The starting design is an 82-residue helical minibinder that rests mainly its first and third helices against its target, a heme-binding protein.

Target sequence: MTRIPGKPKPDRHGTAPPHHPYPPHRSTPHVLDHPHPRLPLTTDDADSLVSAARRAADEQGVRIAVSVLDAGGHLLAFRRDDRAVLIAGETSTRKAFTALQLDAPTADVVDAVQPGGLFHTLPTALDRPLLFIAGGVPVHRDGRLIGAIGIGGGAPEQDHGLANAAIQEVLGG

Starting binder: SDEVRIFFGLLYNLRDNAEYFANNPDYSENLSPHEQEAYQRARQVRIELLREMLKEVKKLPDDPTTKKFIAIIEEVLRILEQ

Backbone model:
């Protein structure tokens, strides 16, 4: 099991991804190897995703809540617009969590959990319930799952589009 | 049938993800303790999700498609549980 695959372990630097070209390494004890591992979403990335989603929603005249989770499902950033419907916050988080665990947009799996669908039991199968409504989208960097974004408050397909727009703006897609 | 195609794609993605982390143990060593715990918790949740999917697929008629579903789900579970 001593694999070193994709080990950008010695991140010798200057090879950092575009959004973190300058980690704080001036007097750090061990330089650029670890301060900003490329795979986890940073809090800066999460804040940017929230801001991008809210700008896109504002352009469409819709009030939203947006949740950004890291790869482990922990909340990195959250915002509910003033006057967004109250449940938008919780639904945004559950959509993000669902997309994270499936590594797929929630929009892609809505039909399978309807009555009569093959996986109709999934919404309530786990202690942390899943929400199979469009608006949850996994976030990847360099082809690897690093987190997820979820949006509530608009129409489901609109929430899905806002999530993708945010990812495209901040991470390039 | 659309469900079938969607979930095969989903399962192949989950397999690729699971294989990546299994083949890159040094990746988790570059994470903080909190991040390492988060990855382990997410992995455990994913195991539970796949077990529920397996239970439902096993209720289907035993045909080639069902056998294929079972095989890929069990493969992903094996990778995650090692």

On binder helix 1, Phe7 lies against target Val109, Ala112 and Phe119, while Leu10 and Leu14 meet target Leu102. Helix 3 runs from target Ala71 and Gly72, past Gln101, to a hydrophobic patch around target Phe119 and Leu122. All structures and binding outcomes here are computed predictions rather than measurements. Each mutant is compared with its parent, the best design so far.

## Mutant 1

Problem: Say whether N13L helps or hurts predicted binding.

Solution: N13L hurts it badly. In the parent, Asn13 on helix 1 only grazes target Asp103; with leucine, the binder cannot be placed reliably. A greasy group may be unwelcome beside that carboxylate, though so light a contact hardly explains so large a loss.

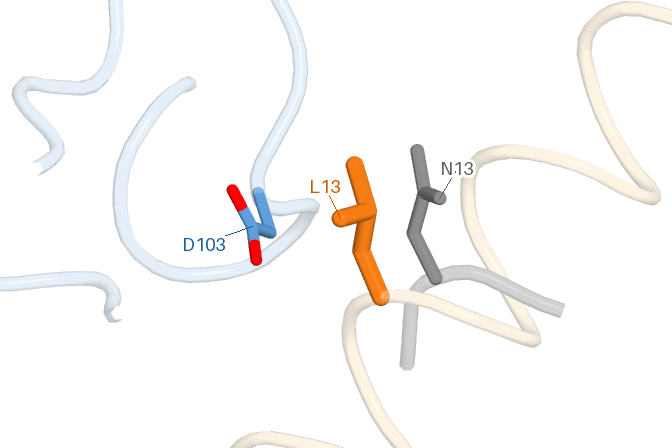
N13L near target Asp103, with the old side chain gray, the new one orange and target residues blue. Dashes in these pictures mark polar contacts in a single prediction; the text goes by what most predictions agree on, which may be fewer bonds.

## Mutant 2

Problem: What is A42D likely to do to binding?

Solution: A42D likely diminishes it. Like alanine, Asp42 on binder helix 3 touches target Gly72, and it adds a hydrogen bond to target Gln101 as the binder shifts. The cost of partly burying a charge may outweigh that bond.

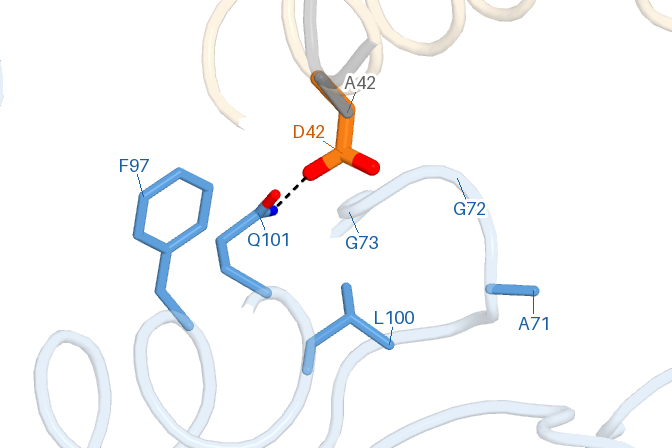
A42D among target Gly72, Phe97, Leu100 and Gln101.

## Mutant 3

Problem: Is there any binding penalty from M53F?

Solution: Yes, M53F carries a predicted penalty. Both side chains reach from helix 3 to target Phe119 and Leu122, but the pose changes. A rigid ring may fit this patch less comfortably than flexible methionine.

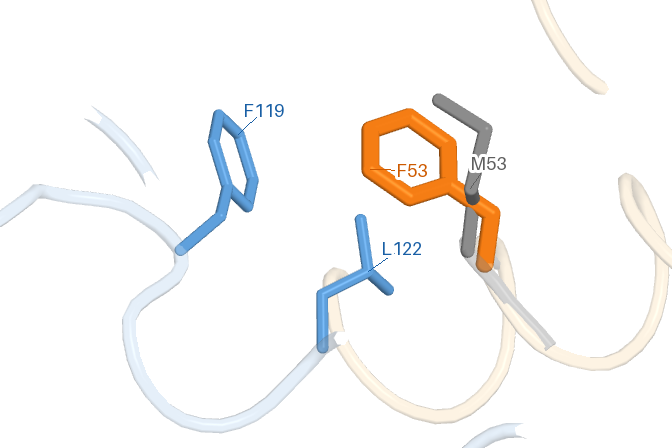
M53F beside target Phe119 and Leu122.

## Mutant 4

Problem: Could N30K boost affinity for the target?

Solution: No, with N30K binding likely stays level. The binder moves somewhat, but neither asparagine nor lysine in this loop makes a lasting target contact. The parent keeps Asn30.

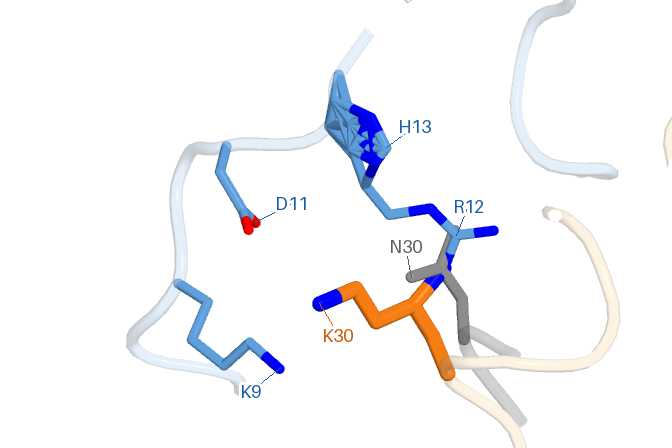
N30K with target Lys9, Asp11, Arg12 and His13.

## Mutant 5

Problem: Say whether M53A helps or hurts modelled binding.

Solution: M53A hurts it severely. Alanine lacks the reach that lets binder Met53 cover target Phe119 and Leu122, and no dependable pose emerges. Together with M53F, this suggests that the site needs both hydrophobic bulk and flexibility.

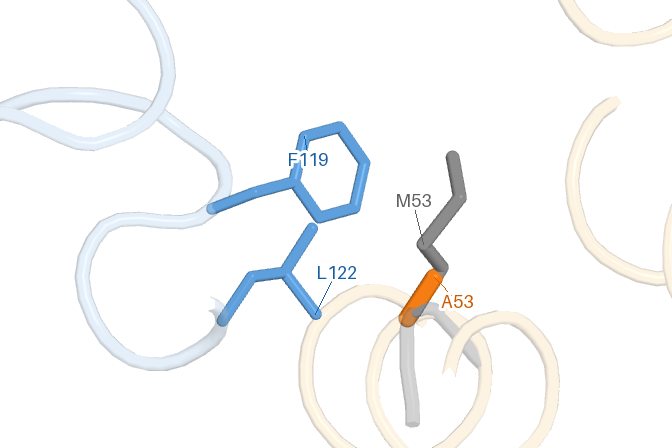
M53A with target Phe119 and Leu122.

## Mutant 6

Problem: What is L49A likely to do to binding?

Solution: L49A likely weakens it. Leu49 on binder helix 3 sits against target Gln101 and Leu122. The mutant docks differently, with Ala49 touching target Thr124 and Ala125 and making a backbone hydrogen bond to target Thr121. Leucine's bulk probably holds the helix in place.

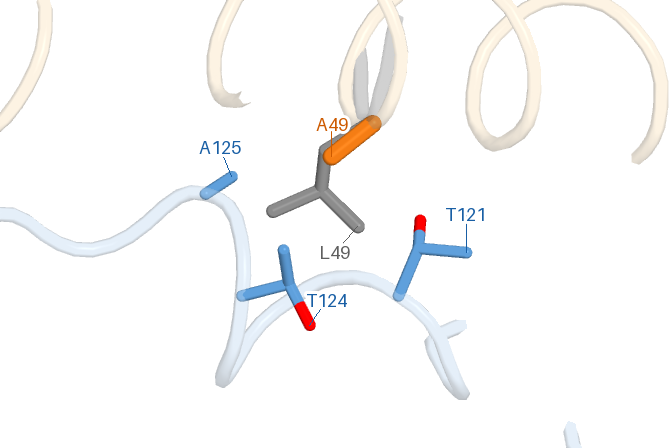
L49A near target Thr121, Thr124 and Ala125.

## Mutant 7

Problem: Does E3A bring any binding penalty?

Solution: None is predicted for E3A, and no bonus either. This binder loop position loses its contact with target Ala112, while binder Ile6 settles against target Asp108. The lost contact seems dispensable, and the parent stands.

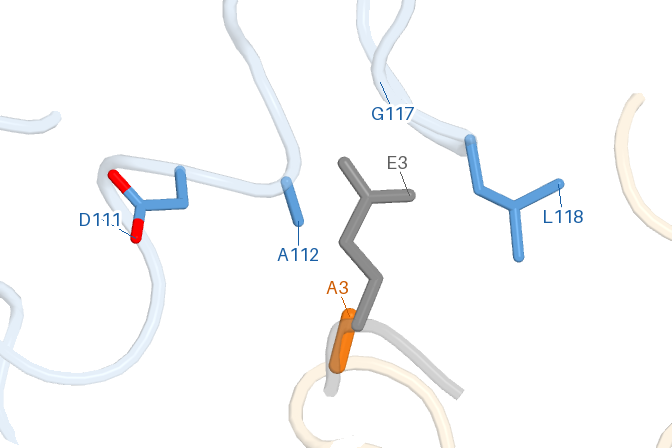
E3A near target Asp111, Ala112 and Leu118.

## Mutant 8

Problem: Could I6A strengthen binding?

Solution: Yes, I6A likely strengthens it, and this mutant becomes the parent. Ile6 on binder helix 1 brushes target Asp108 and Val109, whereas alanine has no regular partner. Binder Glu3 also leaves target Ala112. Trimming the side chain may let the helix settle better, but the contacts alone do not explain the gain.

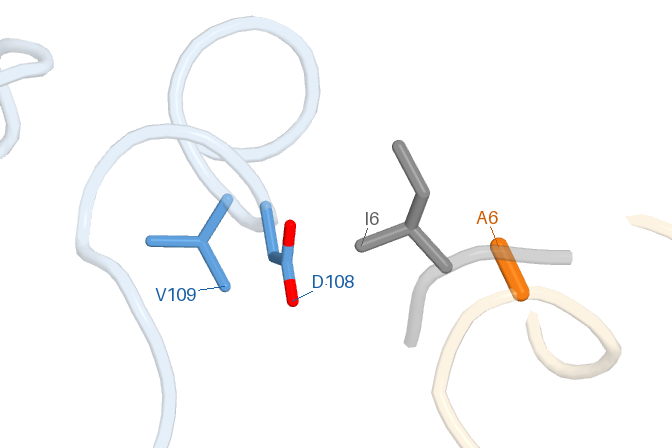
I6A beside target Asp108 and Val109.

## Mutant 9

Problem: Say whether A42V helps or hurts predicted binding.

Solution: A42V helps and is carried forward with I6A. In this parent, Ala42 only skims target Gly72 and Gln101. Valine nestles against target Gly72 and Leu100 and makes a backbone hydrogen bond to Gln101. It probably fills a small gap, outweighing the hydrogen bonds lost from binder Asn17 and Tyr20 to target Asp103 and Arg144, respectively.

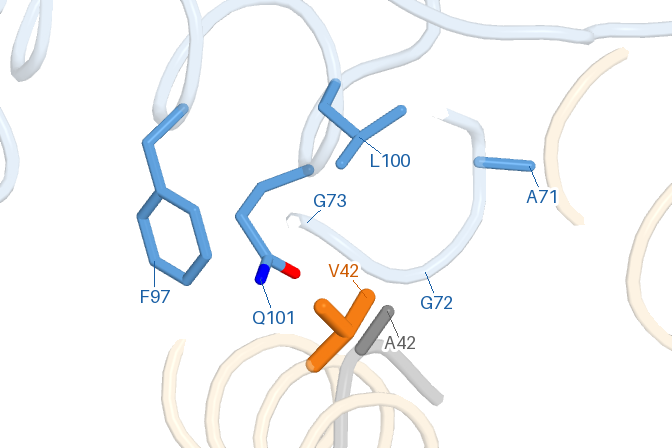
A42V among target Gly72, Leu100 and Gln101.

## Mutant 10

Problem: What is E52N likely to do to binding?

Solution: E52N likely diminishes it. Glu52 on binder helix 3 hydrogen-bonds to target Thr121 and lies along Leu122 and Ala125; the shorter, neutral asparagine keeps only Ala125. Binder Glu56 picks up a bond to Thr121, apparently without making up the loss.

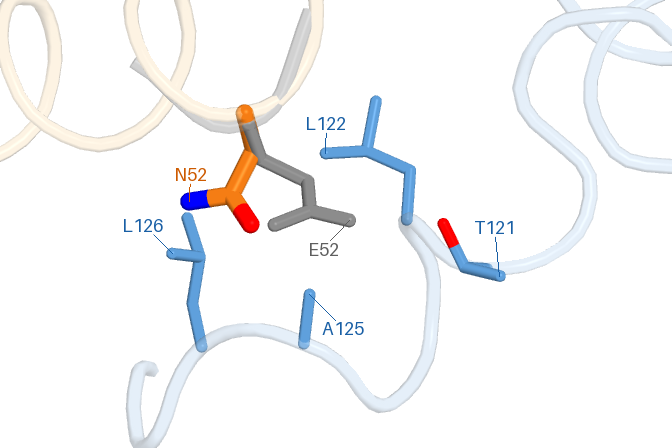
E52N with target Thr121, Leu122 and Ala125.

## Mutant 11

Problem: Is there any binding penalty from V42L?

Solution: Yes, a penalty is expected from V42L. Binder Leu42 touches target Leu100 and Gln101 but gives up valine's backbone hydrogen bond and its contact with target Gly72. The site seems to have room for more than alanine, yet too little for leucine.

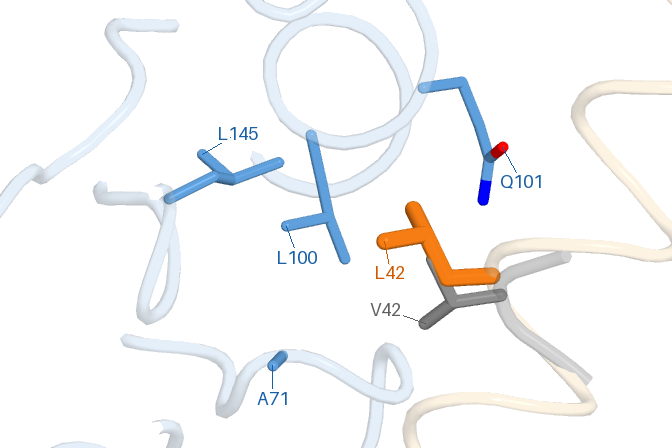
V42L among target Ala71, Leu100, Gln101 and Leu145.

## Mutant 12

Problem: Could Y20V boost affinity?

Solution: No, Y20V likely reduces it. Tyr20 on binder helix 1 leans on target Arg144, which valine scarcely reaches. As the pose shifts, binder Phe7 loses target Val109 and Ala112, and binder Phe69 loses target Phe119. An aromatic ring against arginine may steady the whole helix.

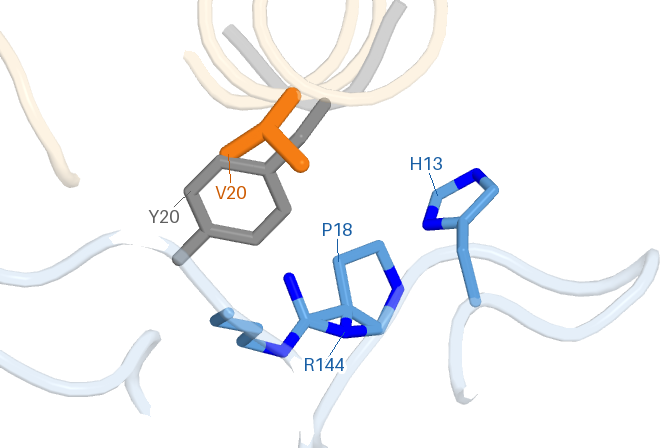
Y20V with target His13, Pro18 and Arg144.

## Mutant 13

Problem: Say whether V45L helps or hurts computed binding.

Solution: V45L hurts it greatly. Val45 on binder helix 3 fits among target Phe97, Gln101 and Arg128. Leucine retains the first two but loses Arg128, and the binder moves. The longer side chain may overcrowd a tight spot.

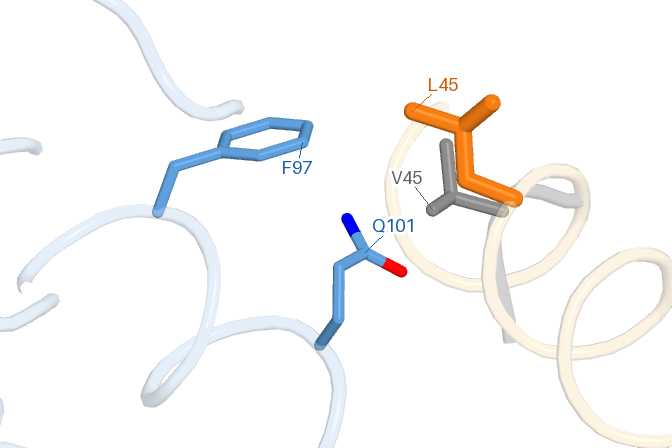
V45L beside target Phe97 and Gln101.

## Mutant 14

Problem: What is V4W likely to do to binding?

Solution: V4W likely does nothing, so the parent stays. In this binder loop, tryptophan rests on target Leu118, which valine only grazes. However, binder Phe7, Val42 and Glu56 lose target Val109, Leu100 and Phe119, respectively, perhaps cancelling the benefit.

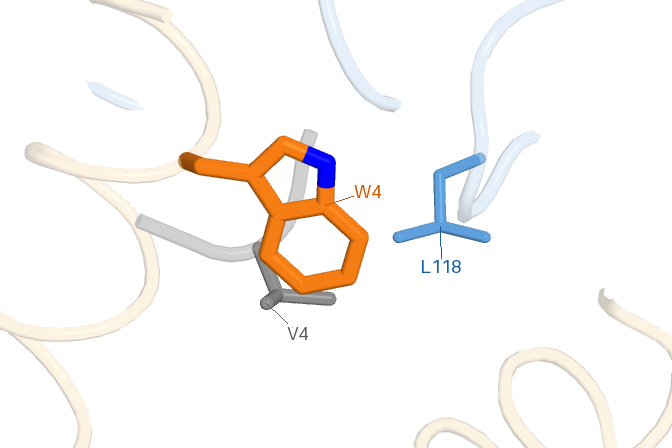
V4W beside target Leu118.

## Mutant 15

Problem: Is there any binding penalty from Y27E+R41L?

Solution: None; Y27E+R41L brings a predicted bonus, and both mutations are kept. On binder helix 2, Tyr27 lightly touches target Ala71, whereas Glu27 forms a salt bridge with target Arg144. On helix 3, Arg41 has no stable partner in the parent, and Leu41 just reaches target Arg128. Binder Phe7 gains target Leu118, although binder Val42 loses target Leu100. Pairing one target arginine and removing positive charge near another could both help, but neither mutation is tested alone.

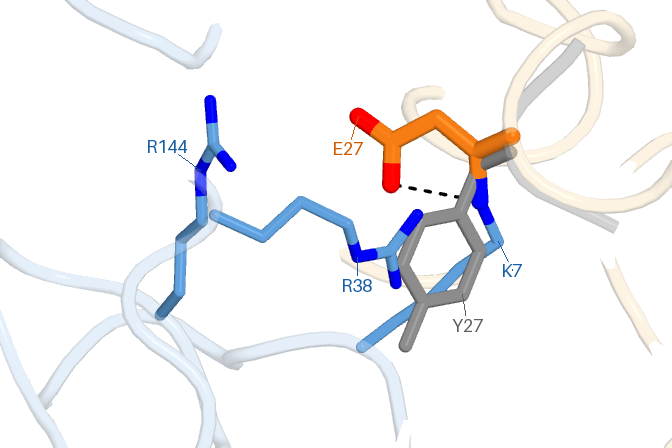
Y27E with target Lys7, Arg38 and Arg144.

## What this target wants

The best design is I6A+Y27E+R41L+A42V, predicted to bind far better than the start and modelled with a confident interface.

Final binder: SDEVRAFFGLLYNLRDNAEYFANNPDESENLSPHEQEAYQLVRQVRIELLREMLKEVKKLPDDPTTKKFIAIIEEVLRILEQ

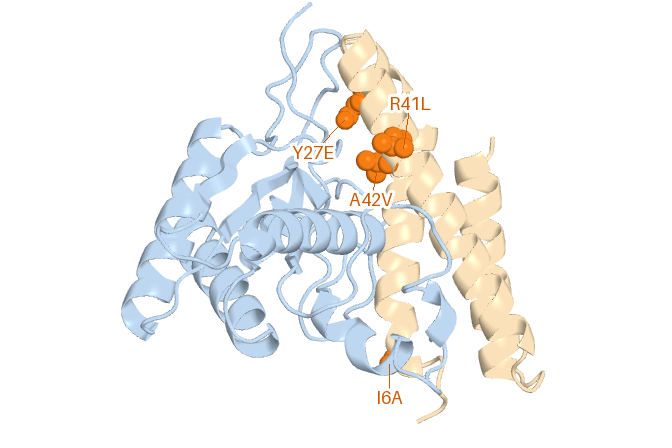
The final complex, with the target pale blue, the binder pale orange and the mutated side chains as orange spheres.

The predictions favor a closely fitted hydrophobic face on binder helix 3: compact valines at 42 and 45 near target Gln101, with leucine at 49 and flexible methionine at 53 over target Leu122. Beside them, binder Glu52 supplies the reach to bond with target Thr121.

Elsewhere on the binder, they favor small Ala6, polar Asn13 beside target Asp103, aromatic Tyr20 against target Arg144, and Glu27 together with Leu41. Binder Phe7, Leu10 and Leu14 add hydrophobic contacts, though no mutant tests them, and the mutations tried at loop positions 3, 4 and 30 make little difference.

The predictions argue most strongly against leucine at binder positions 13 or 45 and alanine at 53. They also disfavor aspartate or leucine at 42, phenylalanine at 53, and the shorter side chains tried at 20, 49 and 52.